# Side-chain changes in a minibinder against thioredoxin-like protein 4B

A lysine on a loop, set beside a broad spread of phenylalanines, leucines and methionines, is the most distinctive residue of this site on thioredoxin-like protein 4B. The binder is a 67-residue minibinder that meets the site with two helices. All structures and effects described here are computed, and none is confirmed by experiment.

Target sequence: MSYILKTLRKKNEVDSIIRDTLEKVLVLRFGRPSDSACLHLDDVLCKSAREVSKFATVALVDIDSEDVQVYVNYFDITFIPSTIFFFNAHHMKMDSGMIMPFEFFQLLKIFFVGLIR

Starting binder: SRPLTPEEARAERKEDLQSARAFAILMHDIVMFQIGMGALTPQTLRQAKEFSELVDEIQEAIDEVDA

Modelled complex:
Amino acid sequence: MSYILKTLRKKNEVDSIIRDTLEKVLVLRFGRPSDSACLHLDDVLCKSAREVSKFATVALVDIDSEDVQVYVNYFDITFIPSTIFFFNAHHMKMDSGMIMPFEFFQLLKIFFVGLIR
Amino acid sequence: SRPLTPEEARAERKEDLQSARAFAILMHDIVMFQIGMGALTPQTLRQAKEFSELVDEIQEAIDEVDA
């Protein structure tokens, strides 16, 4: 069963979700619903969103909205779909082999491996 | 609220680990999607490997709960 993802079309919605998503990863997918690649990625995101909700929030950003162009420009979104990651309002770059996966690994190992003991 | 029984605590731990595994799989799938779009680089290969290994580590922890 697919989970319906929130689509953000306003700058203040993006500002709020970044500011308010704390101690979780925030996944923002920049794209448009008419794009076939975006539809495929959104299917992947929708199938996982409920199960991952303890650790991540997933939202879509509609790049056709004029109000979000400040973010399109700021993150240099030149290709869709693009995924942008935040943790505690800190942007985490996906392009490096070292994008905050270290913090993800630490968080998951400490939190869940500790539950086994 | 009352303390959890050992069985309830075990079930809660397993549920949390399954959620963590789902998260690691999602990250792996996003990276694999980017690779399929043409972003095959040493960096994306490392990310895919790291998340795949994390999925395996979490599955091992899940298996230990069931042992």

At the start, binder Asp16 forms a salt bridge with that lysine, target Lys54. Further along helix 1, binder Phe23, Leu26, Met27, Ile30 and Phe33 rest on mostly nonpolar surface. From helix 2, binder Glu50 and Phe51 contact target Phe105. Each mutant is made from the current lead, the best design so far, which is initially this starting binder.

## Mutant 1

With p.Ser19His, p.Phe23Asp, p.Met37Arg and p.Gln47Val, predicted binding is far weaker. The mutant cannot be placed reliably, so its contacts are unknown. In the current lead, Phe23 sits among target Val25, Val52, Ala56 and Leu108. Burying a carboxylate there is a likely cost, although the other changes may contribute.

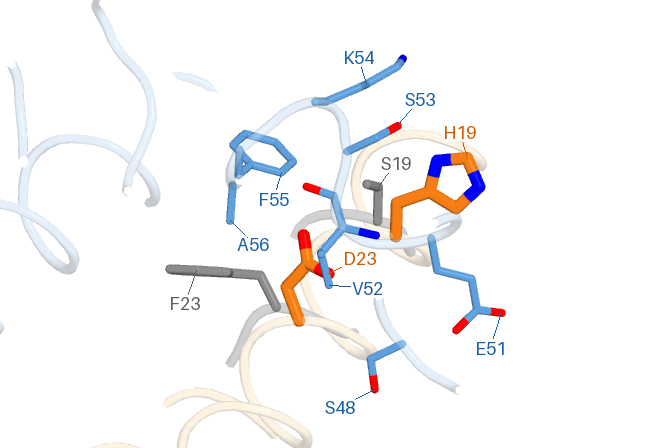
Changes p.Phe23Asp and p.Ser19His are overlaid on the earlier pose near target Glu51, Val52 and Phe55, with old side chains gray, new ones orange and target residues blue. In every panel, a dashed line is a polar contact in that particular model; the text goes by what most predictions agree on, which may be fewer bonds.

## Mutant 2

The pair p.Ser19Lys and p.Ala61Tyr leaves predicted binding about the same. Binder Lys19 keeps the serine's contact with target Phe55 but loses its hydrogen bond to the backbone of target Glu51. On helix 2, Tyr61 only grazes the target, as alanine does. The serine's hydrogen bond appears dispensable, and neither change is kept.

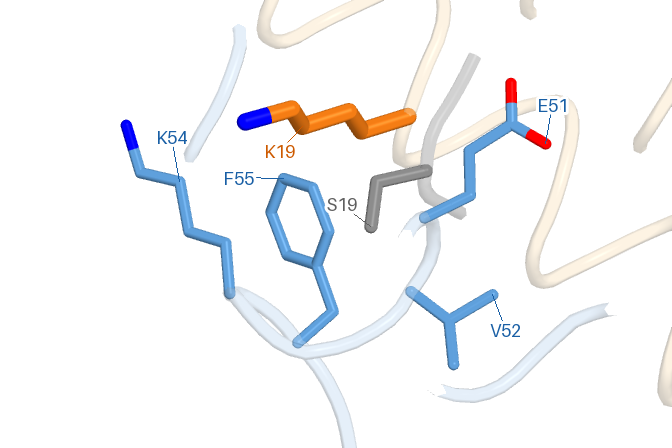
Change p.Ser19Lys is shown beside target Glu51, Lys54 and Phe55.

## Mutant 3

A binder carrying p.Leu26His and p.Met27Gln is predicted to bind far more weakly. In the middle of helix 1, Leu26 normally meets target Leu45, Ser48 and Val52, while binder Met27 meets target Phe85, Met94 and Phe104. No dependable pose emerges for the mutant, plausibly because polar groups give up water here without finding good partners.

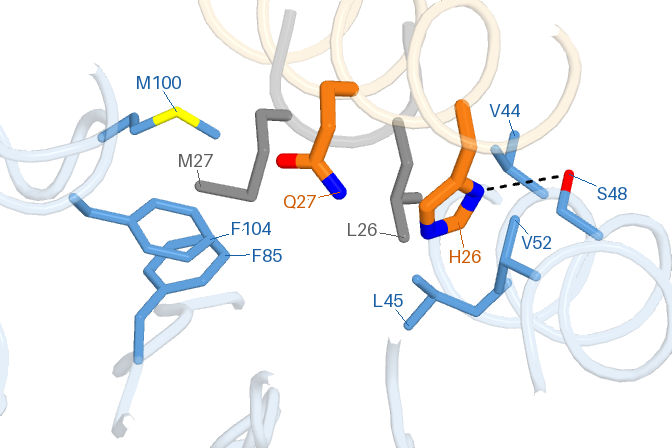
Changes p.Leu26His and p.Met27Gln appear with target Leu45, Val52, Phe85 and Phe104.

## Mutant 4

Predicted binding is essentially unchanged by p.Ala20Phe with p.Ile58Trp. Binder Ala20 contacts target Phe55 and Phe112, whereas the new ring reaches target Phe55, Leu108, Phe111 and Leu115. Binder Trp58 adds packing on target Phe112 and Leu115, but binder Leu17 loses target Ile116. The extra aromatic surface brings no net benefit, and the current lead stays.

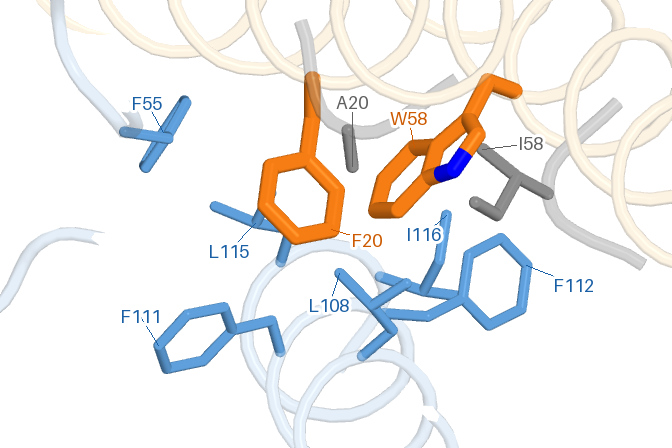
Changes p.Ala20Phe and p.Ile58Trp are drawn among target Phe55, Phe111, Phe112 and Leu115.

## Mutant 5

The single change p.Ala20Gly is predicted to bind more tightly and gives the new current lead. Glycine only brushes target Phe55, Phe112 and Leu115, but its neighbors gain contacts: binder Phe23, Ala24 and Met27 now reach target Phe111, Phe112 and Leu108, respectively. Removing the methyl group may let helix 1 settle more favorably. Simple lack of room is an incomplete explanation, since mutant 4 accommodates phenylalanine here.

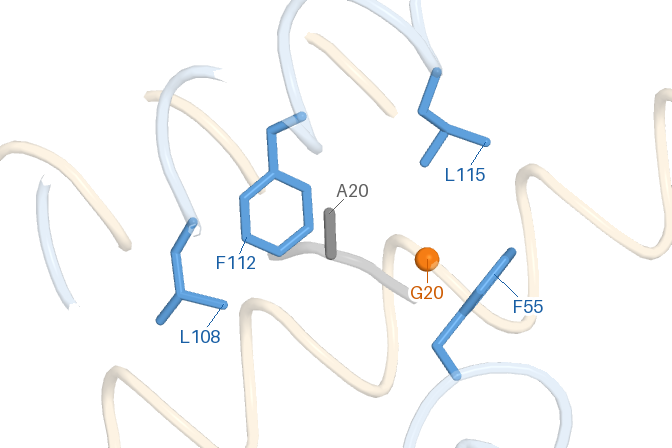
Change p.Ala20Gly is shown with target Phe55, Leu108, Phe112 and Leu115.

## Mutant 6

Combining p.Arg13Ala, p.Glu15Arg, p.Asp16Asn and p.Val31Arg makes predicted binding much weaker. Alanine cannot replace the hydrogen bonds from binder Arg13 to the backbone of target Leu115, Ile116 and Arg117. Binder positions 15 and 16 lose their salt bridges to target Lys54, although the asparagine still hydrogen-bonds to it. Binder Arg31 lies against target Met98, and the pose shifts. Lost polar anchoring is a reasonable explanation, but no change is isolated.

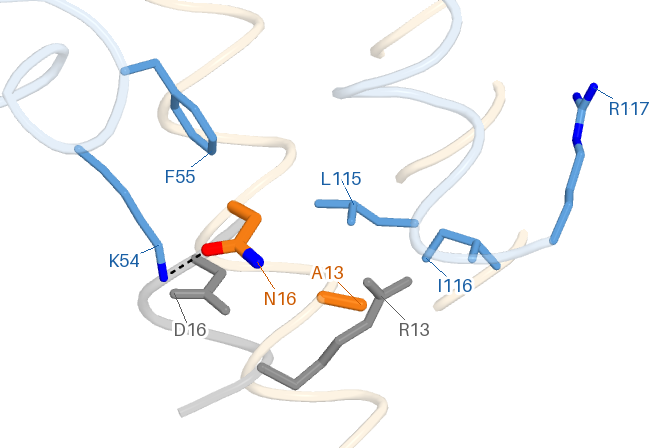
Changes p.Asp16Asn and p.Arg13Ala appear near target Lys54, Leu115, Ile116 and Arg117.

## Mutant 7

The mutant with p.Glu15Phe, p.Leu26Gly, p.Thr44Asn and p.Leu54Gly is predicted to bind much more weakly. Its placement is uncertain. The glycines strip away leucines that cover target Leu45 and Val52 from helix 1 and target Phe112 from helix 2, and they may also loosen both helices. The charge that pairs binder Glu15 with target Lys54 disappears too.

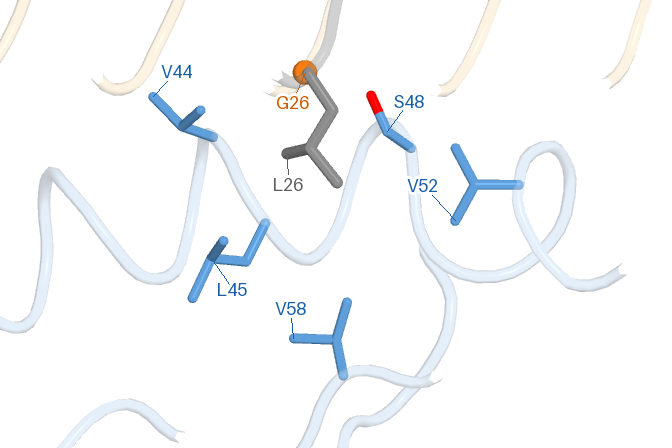
Change p.Leu26Gly is superimposed on the earlier pose beside target Leu45, Ser48 and Val52.

## Mutant 8

On its own, p.Gln47Met makes little difference to predicted binding and is not carried forward. On helix 2, Gln47 hydrogen-bonds to the backbone of target Met100 and leans on target Phe105. Methionine packs against both but lacks the hydrogen bond, and binder Gln43 loses target Ile99. The gains and losses seem to cancel.

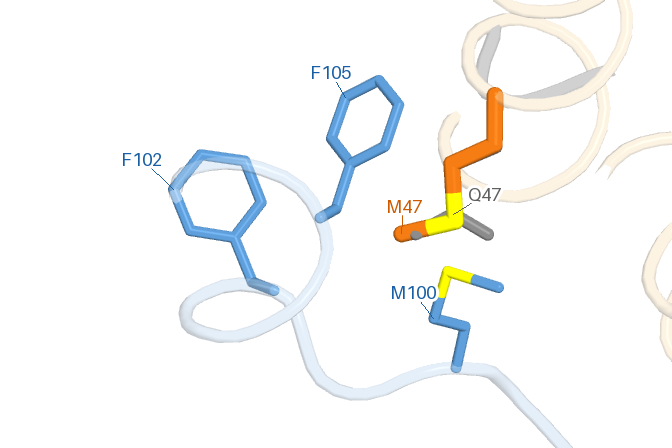
Change p.Gln47Met is drawn with target Met100, Phe102 and Phe105.

## Mutant 9

With p.Phe23Leu and p.Gln34Asn, predicted binding is stronger, and both changes enter the current lead. Binder Leu23 keeps target Phe111 and Phe112 and picks up target Val52, while giving up the ring's other contacts. Binder Asn34, shorter than glutamine, loses target Ile99 but gains a hydrogen bond to the backbone of target Met98. An amide suits an exposed loop backbone, although either change could account for the improvement.

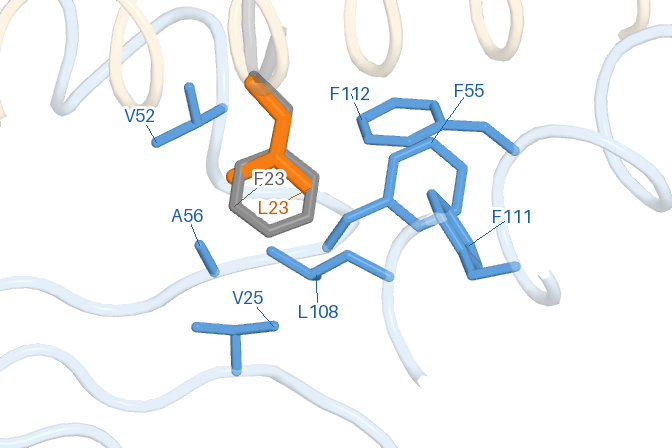
Change p.Phe23Leu sits among target Val25, Val52, Phe111 and Phe112.

## Mutant 10

Together, p.Asp16Phe, p.Phe33Trp, p.Ala39Trp and p.Glu50Gln give far weaker predicted binding. The new rings all find nonpolar partners, with binder Phe16 reaching target Phe111 and Phe112. However, the salt bridges from binder Asp16 to target Lys54 and from binder Glu50 to target Lys109 vanish. The binder also moves, and its Arg13 loses hydrogen bonds to the target backbone. Added bulk apparently fails to make up for these losses.

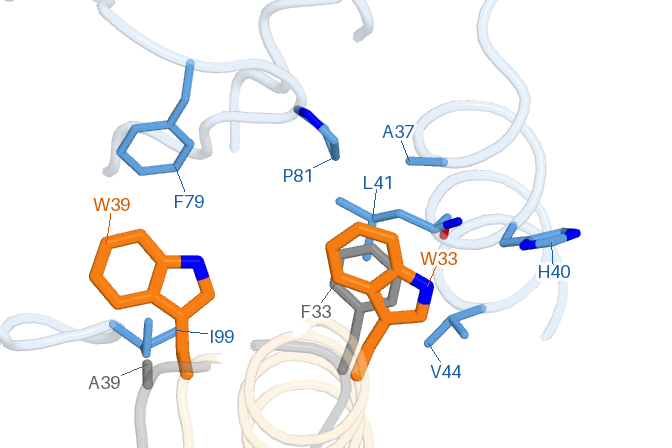
Changes p.Phe33Trp and p.Ala39Trp are shown with target His40, Leu41, Phe79 and Ile99.

## Mutant 11

The combination of p.Leu23Phe, p.Gln47Tyr, p.Leu54Ile and p.Glu57Leu is predicted to bind more tightly and becomes the current lead. The restored binder Phe23 spans target Val25, Val52, Phe55, Ala56, Leu108, Phe111 and Phe112. Binder Tyr47 hydrogen-bonds to the backbone of target Met100 and Phe102 while packing against target Met100 and Phe105, uniting what glutamine and methionine each offer.

Binder Ile54 keeps the leucine's contact with target Phe112, and binder Leu57 remains marginal. The contacts point to positions 23 and 47, but their effects are not separated from the rest.

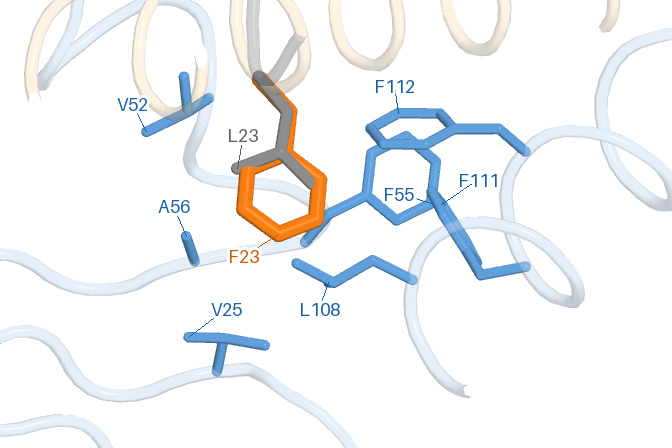
Change p.Leu23Phe is surrounded by target Val25, Val52, Phe55, Leu108 and Phe111.

## Mutant 12

Predicted binding becomes much weaker with p.Ala24Met and p.Phe51Asp. From helix 2, Phe51 lies against target Met100, Phe105, Leu108 and Phe112, whereas aspartate retains only a glancing contact with target Phe105. Binder Met24 keeps target Phe112 and gains target Phe105, but other helix 1 contacts are lost. Placing a charge in this hydrophobic patch is the likelier cause, though crowding by methionine is possible.

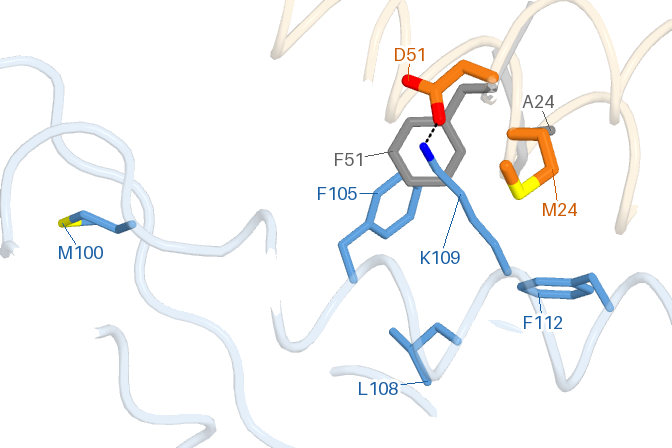
Changes p.Phe51Asp and p.Ala24Met appear beside target Met100, Phe105, Leu108 and Phe112.

## Mutant 13

A mutant bearing p.Gly20Leu, p.Gln43Glu, p.Glu50Asp and p.Phe51Met is predicted to bind far more weakly. Binder Asp50 keeps its charge but not the salt bridge to target Lys109, perhaps for lack of reach. Binder Met51 misses target Met100 and Phe112. On helix 1, Leu20 contacts target Phe111 as binder Phe23 loses it, and binder Arg13 gives up hydrogen bonds. The cost may be spread over both helices.

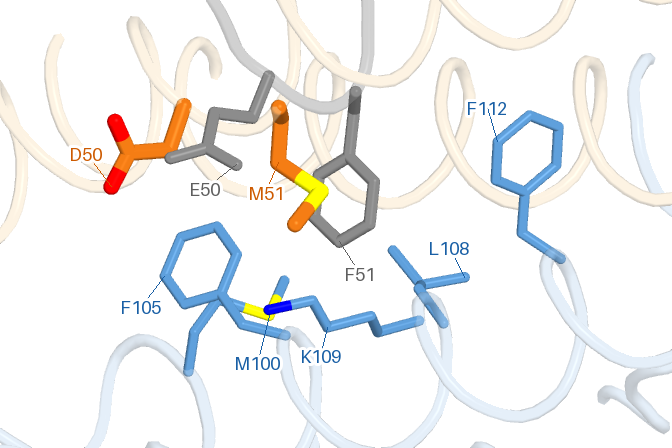
Changes p.Phe51Met and p.Glu50Asp are drawn with target Phe105, Leu108, Lys109 and Phe112.

## Mutant 14

For p.Leu17Phe with p.Glu50Ile, predicted binding is far weaker. Binder Phe17 touches target Leu115 just as leucine does, but binder Ile50 loses both target Phe105 and the salt bridge to target Lys109. The pose changes, separating binder Phe23 from target Leu108. Either the missing glutamate or the larger ring could drive this movement.

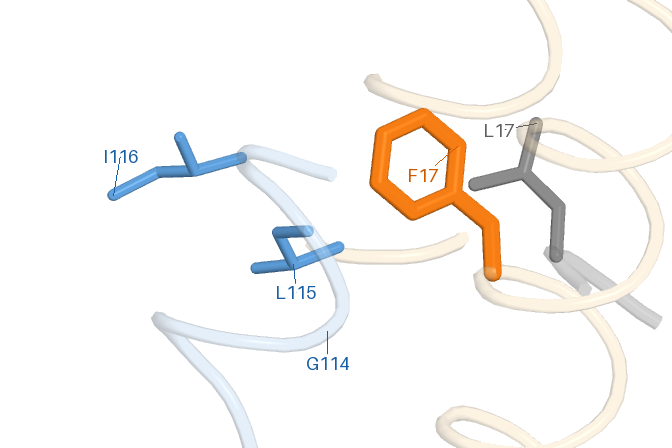
Change p.Leu17Phe is shown next to target Gly114, Leu115 and Ile116.

## Mutant 15

Changes p.Asp16Pro, p.Leu17Lys, p.Phe51Asp and p.Ala61Arg yield much weaker predicted binding. The modelled complex is too uncertain to show contacts. Proline removes a partner of target Lys54 and may distort helix 1, while lysine replaces the leucine resting on target Leu115. As in mutant 12, aspartate takes the place of a well-packed ring on helix 2.

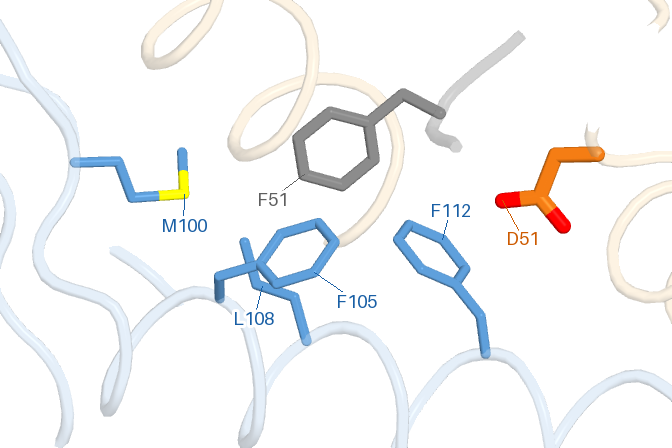
Change p.Phe51Asp is laid over the earlier pose near target Met100, Phe105, Leu108 and Phe112.

## Mutant 16

With p.Ala39Val alone, the binder is predicted to bind far more weakly. Ala39, in the loop between the binder's helices, rests on target Met98, whereas valine makes no lasting contact. Binder Asn34 also loses its packing and hydrogen bond with that methionine. The branched side chain probably disturbs the local fit, with effects beyond its own position.

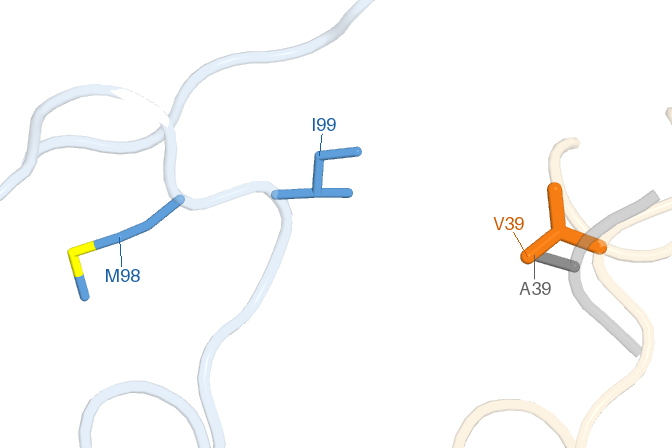
Change p.Ala39Val appears with target Met98 and Ile99.

## Mutant 17

Predicted binding is much weaker after p.Glu12Phe, p.Gly20Val, p.Ala24Val and p.Tyr47Trp. Binder Trp47 spreads over target Met94, Met98, Ile99 and Met100, but lacks the tyrosine's hydrogen bonds and its contact with target Phe105. Binder Val20 presses on target Phe55 and Phe112, while binder Val24 disengages and binder Phe23 loses target Phe55 and Phe111. Either region could be responsible.

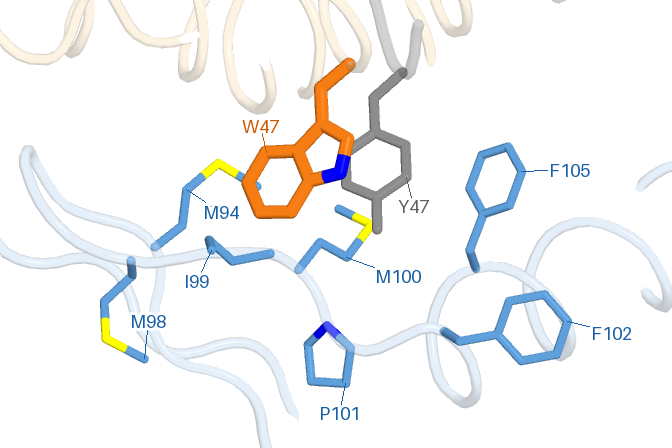
Change p.Tyr47Trp is drawn among target Met94, Met98, Met100, Phe102 and Phe105.

## Mutant 18

The set p.Glu15Thr, p.Val31Ile, p.Met37Ile and p.Glu50Trp is predicted to bind more weakly. The isoleucines pack against target Met100 and Met98, and the tryptophan covers target Phe105, Lys109 and Phe112. In exchange, both glutamates' salt bridges go, as does the hydrogen bond from binder Tyr47 to target Met100. The new packing seems to repay only part of that loss.

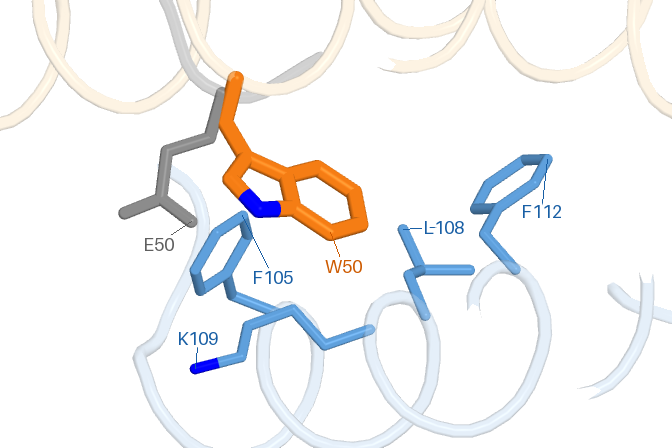
Change p.Glu50Trp is shown against target Phe105, Lys109 and Phe112.

## Mutant 19

After p.Ser19Tyr, predicted binding is about level with the current lead, which is retained. The ring lies along target Glu51, Val52, Lys54 and Phe55. The serine's hydrogen bond is lost, along with the salt bridge from binder Glu15 to target Lys54. As with lysine in mutant 2, this position appears to accept a larger residue without benefit.

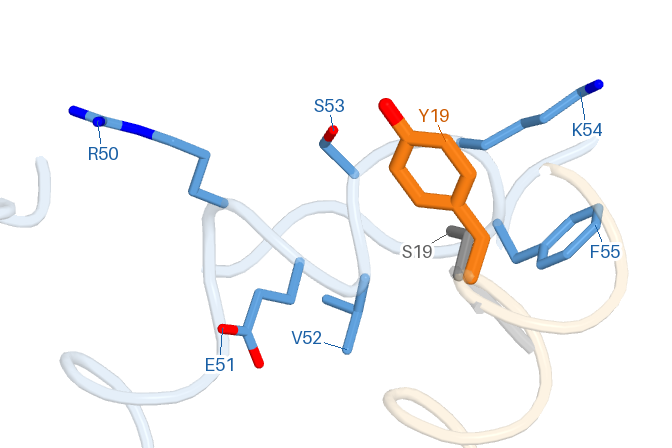
Change p.Ser19Tyr appears alongside target Glu51, Val52, Lys54 and Phe55.

## What the target wants from a binder

Mutant 11 is the best design overall and is predicted to bind far more tightly than the starting binder. It carries p.Ala20Gly, p.Gln34Asn, p.Gln47Tyr, p.Leu54Ile and p.Glu57Leu.

Final binder: SRPLTPEEARAERKEDLQSGRAFAILMHDIVMFNIGMGALTPQTLRYAKEFSEIVDLIQEAIDEVDA

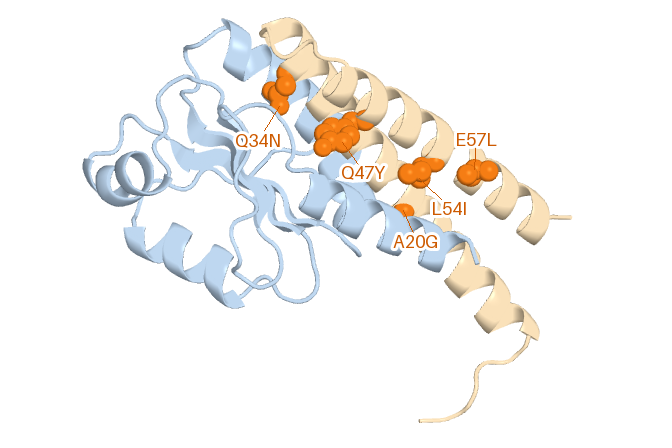
The final complex shows the target in pale blue and the binder in pale orange, with side chains that differ from the start as orange spheres.

The predictions favor a hydrophobic core built from binder Phe23, Leu26, Met27 and Phe51, with leucine also workable at position 23. Binder Ile30, Phe33 and Ile54 extend this surface, although their individual roles are untested. Glycine is preferred to alanine at binder position 20, and alanine to valine at position 39. Against the target loop around Met98 and Met100, the favored designs use binder Asn34 and Tyr47, which both pack and hydrogen-bond to backbone. Around the core, they keep binder Arg13 at the target's C-terminal backbone, binder Glu15 and Asp16 by target Lys54, and binder Glu50 by target Lys109. Binder position 19 is comparatively permissive.

The predictions disfavor charged or polar residues in the core, glycine in place of its leucines, and extra hydrophobic bulk that comes at the expense of several polar anchors. Most of these cautions rest on combined changes, so they apply more firmly to the pattern than to any one residue.